Designing a helical minibinder against a bacterial DUF4143 domain-containing protein

This site poses the problem of covering greasy helix and strand surfaces while accommodating the acids and arginines around them. All structures and outcomes here came from computation, and none was measured.

Target: MARVKAPSRDKMLDYSVQTELGRDAGISQPQVHRFLNLMEASFQAVRLSAYTVNRTRRLIKSPKLYWSDTGLALFLAGEREPRGAHMENLVLTDLLAWRDQQARRPEVLYWRTASGLEVDFVVETPERLLPIEIKAAARVTVADAKGLEAFLQEYSDLSDGALLIYDGKDVFPLTRRVLATPWWRAI

Starting binder: SDEEEIKKLLQPVEEFAESIFDALSSDDDDDDDDEDEEEARERIKEWATLFKQILTFFLMRRLRRR

The two are predicted to dock like this:
Amino acid sequence: MARVKAPSRDKMLDYSVQTELGRDAGISQPQVHRFLNLMEASFQAVRLSAYTVNRTRRLIKSPKLYWSDTGLALFLAGEREPRGAHMENLVLTDLLAWRDQQARRPEVLYWRTASGLEVDFVVETPERLLPIEIKAAARVTVADAKGLEAFLQEYSDLSDGALLIYDGKDVFPLTRRVLATPWWRAI
Amino acid sequence: SDEEEIKKLLQPVEEFAESIFDALSSDDDDDDDDEDEEEARERIKEWATLFKQILTFFLMRRLRRR
Repeated sequence: MARVKAPSRDKMLDYSVQTELGRDAGISQPQVHRFLNLMEASFQAVRLSAYTVNRTRRLIKSPKLYWSDTGLALFLAGEREPRGAHMENLVLTDLLAWRDQQARRPEVLYWRTASGLEVDFVVETPERLLPIEIKAAARVTVADAKGLEAFLQEYSDLSDGALLIYDGKDVFPLTRRVLATPWWRAI
Repeated sequence: SDEEEIKKLLQPVEEFAESIFDALSSDDDDDDDDEDEEEARERIKEWATLFKQILTFFLMRRLRRR
């Protein structure tokens, strides 16, 4: 009887993780797909679509999967520590709540290139793209903005700046176009 | 008040938007284009407004838990 193992932290919730989860749990790919559909219908998981407008870079197009804490706990059975992007999940929850209150319905997407550049969330309005990166760290550096800078360069006609949300206390310009903001767990 | 607290926390967003515009004005290609500069300013204001709306929503959820 194989024990269920947590996937790799940064990418555990995409479609390649679905294949790995099915293998580790000893269930078929159709059963994994049905399970994920049920979890999504019960709001235990959220699928985030990719931003797929090609320009110079080849883009990953598969959906990205995020679990609620309850859904992750149900799937990981016996594991005490959820792995991966807890802060990303918290931000996504609030971002989707914000989205659902907007009259002109924005989309919340992600962006990833085949070469591995990534932006966690892209808010798409009819006229603008608002890239947002999440870092679960109290201190951040310019290197942490690498995906955001690549995005801004690629879609400069649609975006003028980006947020990097982190686990520190100060709001400050990390780069000329990337503003670092706290997540404000408590105020 | 909660609104004043949020306004203080988000004041740097406005300052950052101004810095983006200032960088564009000082290091531009100098096309004689008052319309392009006005369009850039408006775009940057829209960017700042949208991010402030998002961050205000986040902060209101935090304050309601106090």

Below, residues numbered up to 66 belong to the binder, and higher numbers to the target. The starting design, which served as the first lead, laid helix 1 against target Val171 to Leu179 and ran helix 2 from Arg128 past Trp98 to Trp184.

1. Ala23→Gly/Arg43→Asn/Trp47→Phe/Ile54→Val. Ala23 grazed Arg176, Arg43 paired with Asp160 near Arg128, Trp47 hydrogen-bonded to the Gly161 backbone, and Ile54 touched Leu95 and Trp98. The mutant was expected to reduce affinity sharply. Phe47 reached Leu130, but the salt bridge, hydrogen bond and Leu95 contact disappeared. Glycine may also have destabilized helix 1.

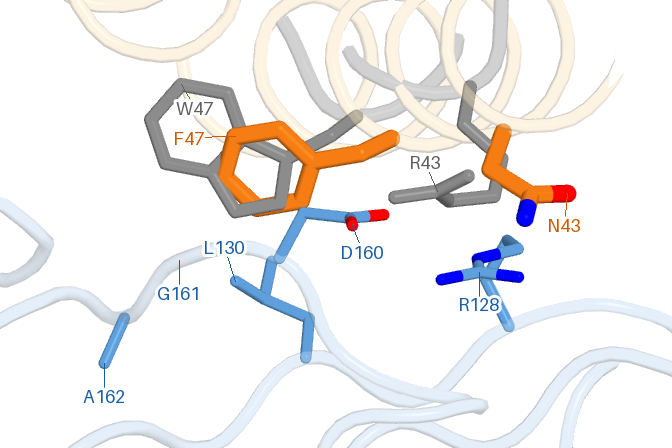
Trp47→Phe and Arg43→Asn near Arg128, Asp160 and Gly161, with old side chains gray, new ones orange and target residues blue. Here and below, any dashes link polar atoms that lie close in one sampled model; some don't hold up in repeat predictions, and the text doesn't count them.

2. Phe51→Leu/Ile54→Val. In helix 2, Phe51 lay against Leu130, Ile132, Ala162 and Leu163, and Ile54 against Leu95 and Trp98. This pair was expected to enhance affinity and became the current lead. Leu51 kept Leu130 and Leu163, Val54 kept Trp98, and Trp47 gained Leu130 and Ala162. Smaller side chains perhaps let the helix settle better.

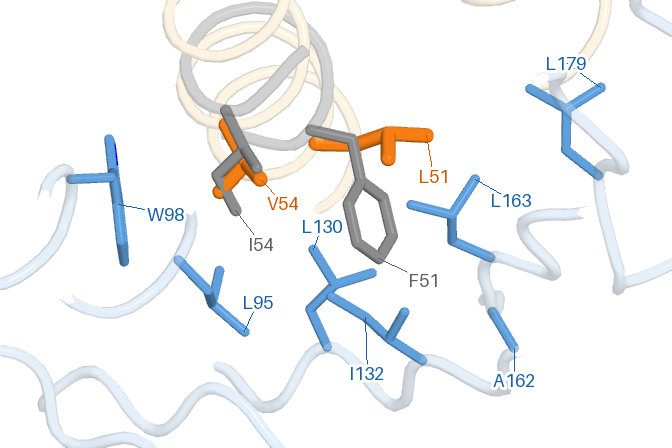
Phe51→Leu and Ile54→Val among Leu95, Trp98, Leu130 and Leu163.

3. Leu55→Arg/Leu63→Glu/Arg66→Tyr. Leu55 skimmed Leu163, Thr181 and Trp184, while Leu63 and the terminal Arg66 rested on Ile187. A steep drop in affinity was predicted. No reliable complex emerged, possibly because charges now faced nonpolar surfaces.

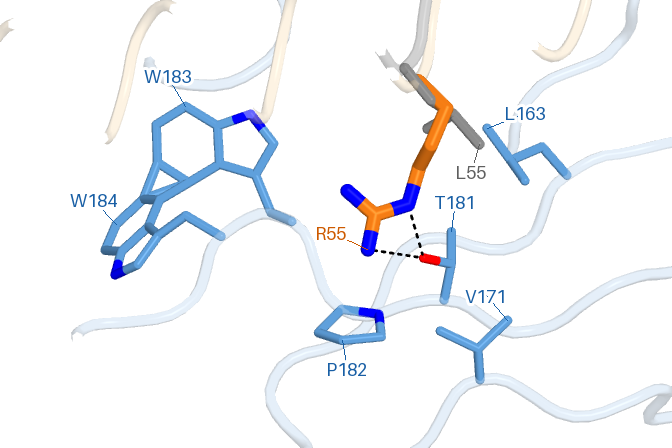
Leu55→Arg beside Leu163, Thr181 and Trp184.

4. Glu46→Ile/Leu55→Tyr/Leu59→Ile. Glu46 touched Arg128, Leu55 lightly met the Thr181 patch, and Leu59 covered Trp184 and Ile187. Affinity was expected to stay about level, so the lead stood. Tyr55 hydrogen-bonded to Thr181 and Ile46 added Glu127, but Ile59 lost steady contact, so gains and losses may have cancelled.

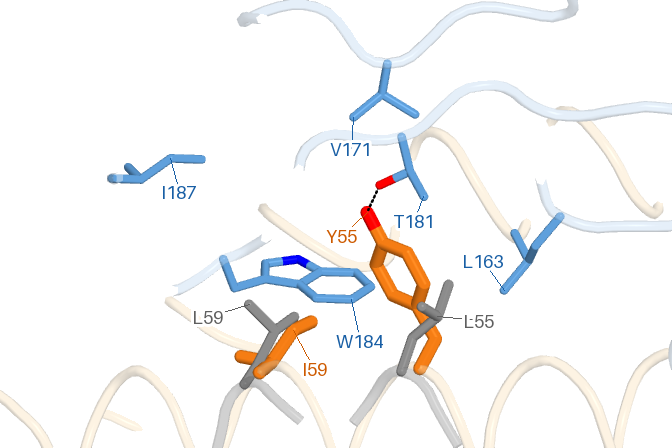
Leu55→Tyr and Leu59→Ile near Thr181, Trp184 and Ile187.

5. Ile44→Arg/Trp47→Asn/Arg61→Lys/Leu63→Trp. Ile44 touched Asp160, Trp47 spanned Leu130 and Asp160 to Ala162, Arg61 paired with Asp94, and Leu63 met Ile187. These mutations were expected to reduce affinity greatly. The binder could not be placed confidently; losing the ring at 47 was one plausible cause.

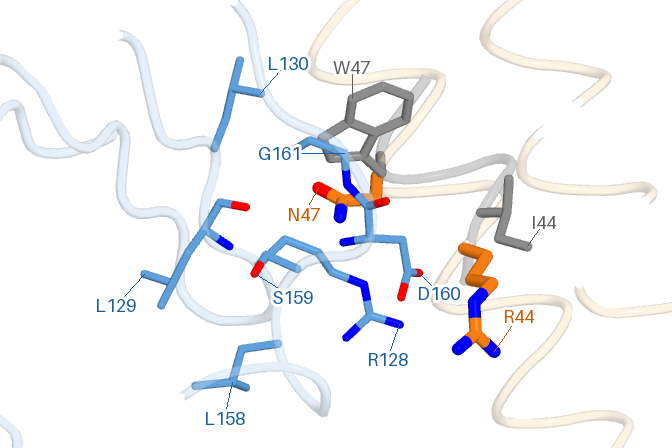
Trp47→Asn and Ile44→Arg near Leu130, Asp160 and Gly161.

6. Asp27→Glu/Ile44→Leu/Leu50→Ile/Phe57→Leu. Asp27 formed a salt bridge with Arg176, Ile44 met Asp160, Leu50 touched Trp98, Thr125 and Leu130, and Phe57 lay over Ala97, Trp98 and Gln101. Predicted affinity fell heavily. Without a dependable pose the cause stayed unclear, though even conservative swaps change side-chain shape.

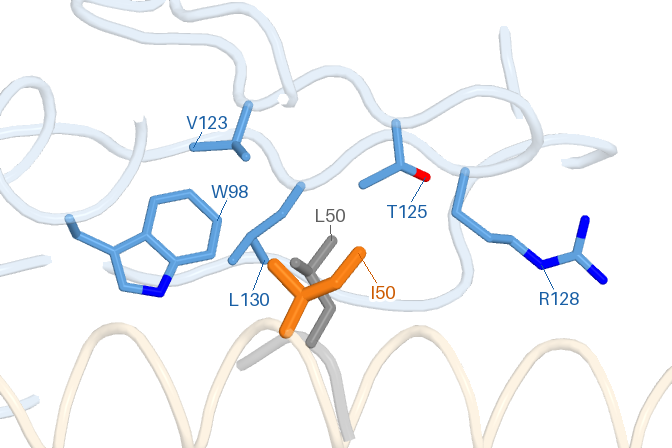
Leu50→Ile beside Trp98, Thr125 and Leu130.

7. Glu5→Gln/Leu9→Phe/Phe16→Tyr/Leu63→Ala. Glu5 and Leu9 brushed Ile187, Leu63 leaned on it, and Phe16 nestled against Pro173 and Arg176 to Leu179. A large reduction in affinity was expected. Phe9 added packing and Tyr16 hydrogen-bonded to the Arg176 backbone, but Tyr16 lost Arg177 and Val178, and Ala63 lost Ile187. The hydroxyl may have shifted the ring.

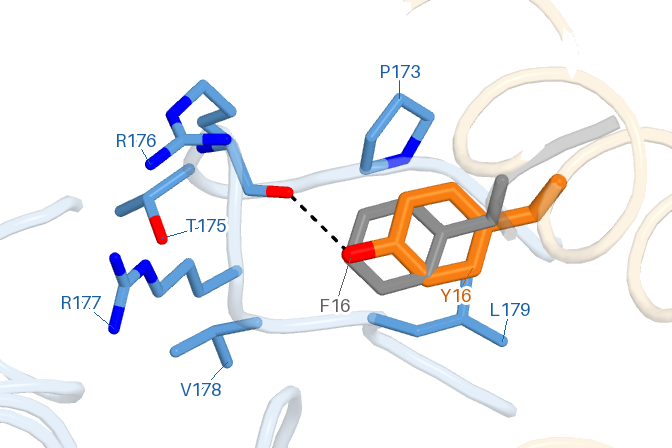
Phe16→Tyr among Pro173, Arg176 and Leu179.

8. Leu55→Ser/Arg66→Met. Leu55 sat loosely by Leu163, Thr181 and Trp184, and Arg66 touched Ile187. The pair was expected to reduce affinity substantially. Ser55 only grazed Leu163, Met66 made no lasting contact, and Trp47 and Leu51 left Leu130. Even loosely packed bulk at 55 may have supported the helix.

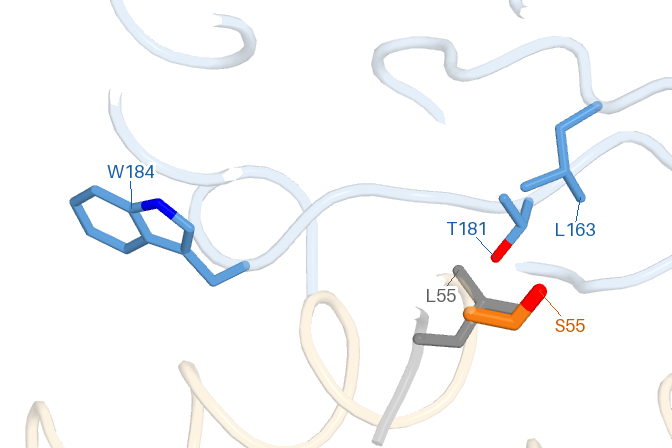
Leu55→Ser facing Leu163, Thr181 and Trp184.

9. Leu9→Phe/Trp47→Met/Gln53→Leu. Leu9 skimmed Val171 and Ile187, Trp47 covered Leu130 and the Gly161 region, and Gln53 brushed Trp98. The prediction was for much lower affinity. Phe9 packed on Val171 and Pro182 and Leu53 stayed marginal, while Met47 hardly reached Gly161. A flexible chain probably replaced the flat ring poorly.

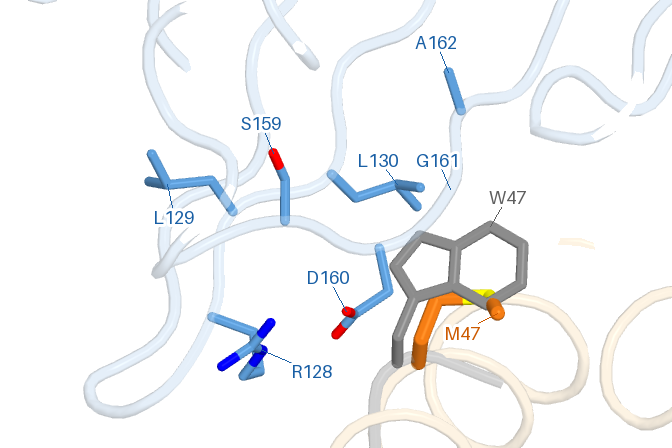
Trp47→Met near Leu130, Gly161 and Ala162.

10. Pro12→Tyr/Asp27→Glu/Leu55→Tyr/Phe57→Lys. Pro12 touched Val171, Asp27 paired with Arg176, Leu55 grazed Trp184, and Phe57 covered Ala97 and Trp98. This set was expected to reduce affinity severely. No convincing pose formed. Tyr55 had been tolerated in mutant 4, making lysine on Phe57's nonpolar patch a likelier suspect.

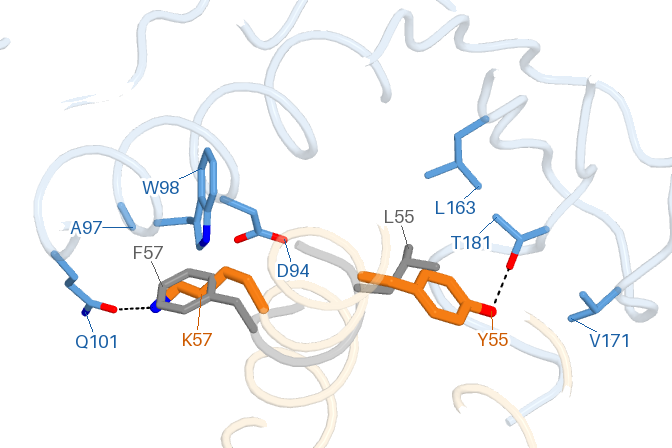
Phe57→Lys and Leu55→Tyr near Ala97, Trp98 and Thr181.

11. Pro12→Gln/Arg43→Asn/Trp47→Phe/Arg65→Gln. Pro12 met Val171, Arg43 sat between Asp160 and the like-charged Arg128, Trp47 bonded to Gly161, and Arg65 had no regular partner. The combination was expected to enhance affinity and became the current lead. Gln12 kept Val171, Asn43 hydrogen-bonded to Arg128, and Phe47 covered Leu130, Asp160 and Gly161. Relieving repulsion and removing a helical proline may have helped. Asn43 and Phe47 also appeared in mutant 1, so their context evidently mattered.

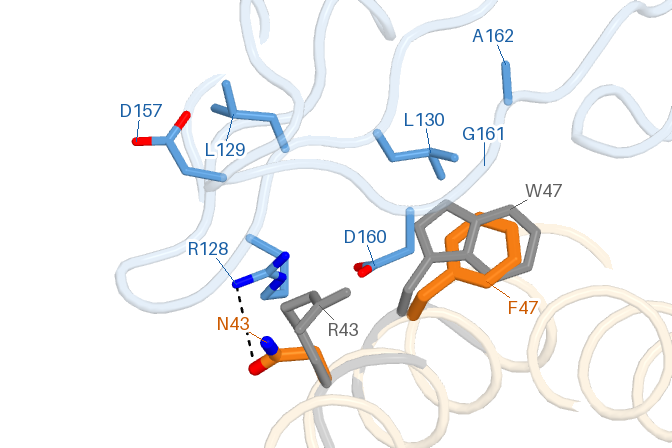
Trp47→Phe and Arg43→Asn beside Arg128, Leu130 and Asp160.

12. Phe16→His/Glu46→Gln/Val54→Ala/Phe57→Met. Phe16 occupied the Pro173 to Leu179 patch, Glu46 touched Glu127, and Val54 and Phe57 shared Trp98. Expected affinity dropped steeply. The complex could not be modelled with confidence, perhaps because both helices gave up hydrophobic packing at once.

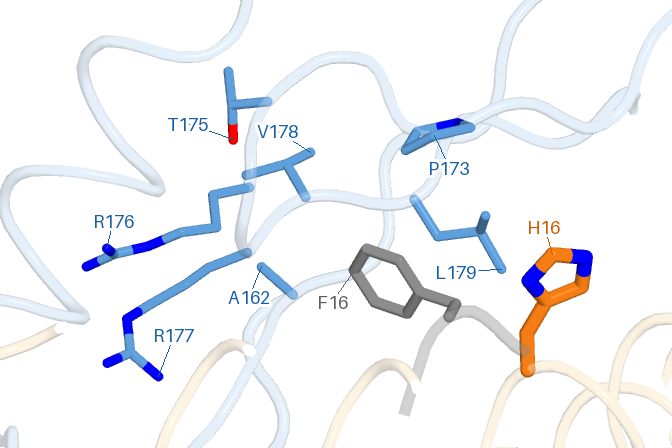
Phe16→His, laid onto the earlier design's pose, near Pro173, Arg176 and Leu179.

13. Leu55→Val/Phe57→Trp/Arg61→Phe. Leu55 now packed against Leu163, Thr181 and Trp184, Phe57 covered Trp98, and Arg61 paired with Asp94. The mutant was expected to reduce affinity considerably. Trp57 added a hydrogen bond to the Asp94 backbone, but Val55 kept only Leu163 and Phe61 moved to Arg185. The lost salt bridge and packing probably outweighed the gain.

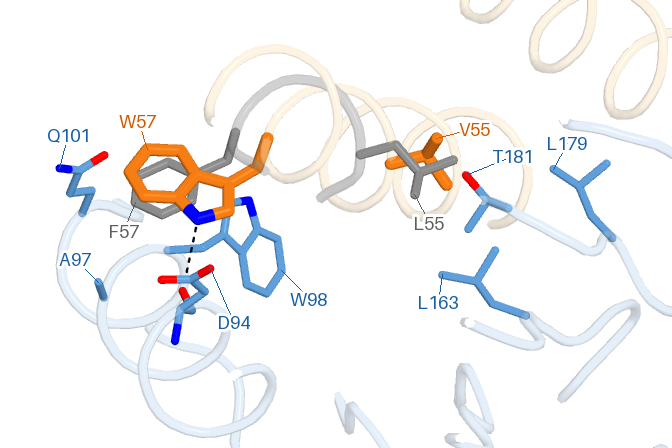
Phe57→Trp and Leu55→Val near Asp94, Trp98 and Leu163.

14. Ala23→Trp/Gln53→Ser/Arg62→Ala. Ala23 barely reached Arg176, Gln53 skimmed Trp98 and Gln102, and Arg62 lay on Trp184. Enhanced affinity was expected, making this the current lead. Trp23 packed against Arg176 and Arg177, Ser53 hydrogen-bonded to Trp98, and Ala62 met Trp184 and Arg185. Aromatic rings suit arginine, and alanine removed a positive charge near Arg185, though no mutation was tested alone.

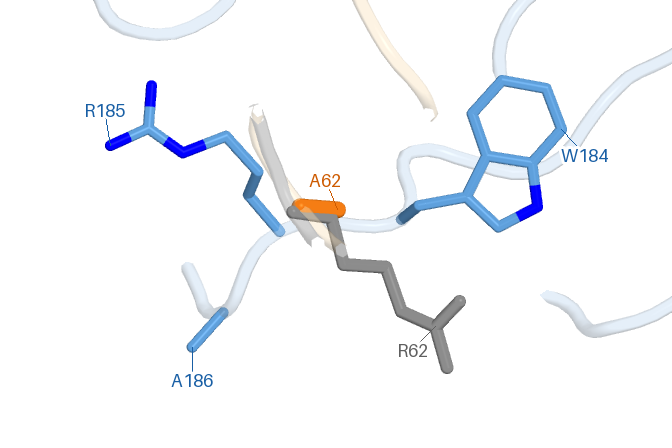
Arg62→Ala beside Trp184 and Arg185.

15. Phe16→Ser/Asn43→Leu/Leu55→Val. Phe16 spanned Pro173 and Arg176 to Leu179, Asn43 bonded to Arg128, and Leu55 touched Leu163, Thr181 and Trp184. Together these were expected to reduce affinity strongly. Ser16 kept only Leu179, Leu43 lost the hydrogen bond, and Val55 lost Thr181. Vacating the Phe16 patch plausibly cost the most.

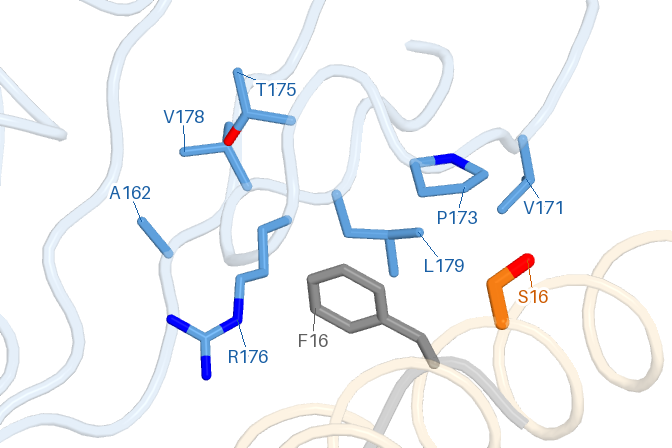
Phe16→Ser facing Pro173, Arg176 and Leu179.

Mutant 14 was the best design, carrying the mutations of mutants 2 and 11 along with its own. Its interface was confidently modelled, and its predicted affinity was far above the start's.

Final binder: SDEEEIKKLLQQVEEFAESIFDWLSSDDDDDDDDEDEEEARENIKEFATLLKSVLTFFLMRALRQR

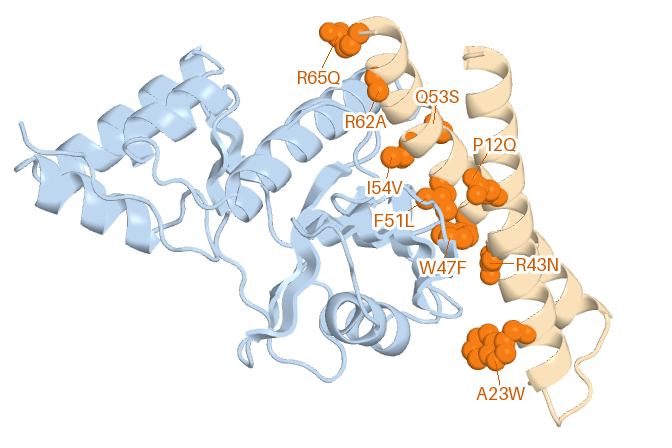
The final complex, with the target pale blue, the binder pale orange and side chains that differ from the start as orange spheres.

For this target, the predictions favor a hydrophobic face on helix 2: an aromatic ring at 47 by Leu130 and Gly161, compact Leu51 and Val54, leucine or similar bulk at 55, and Phe57 by Trp98. Leu50 and Phe58, the latter against Val91, Leu95 and Trp183, complete that face. On helix 1 they favor Phe16 against Pro173 to Leu179, and Trp23 over Arg176 and Arg177. At the edges they favor Arg61 opposite Asp94, Ser53 by Trp98, and neutral residues at 43 and 62 near the target's arginines.

They argue against replacing Phe16 or Phe57, removing the ring at 47, and putting small or charged residues at 55. Since mutations always came in groups, these preferences remain inferences.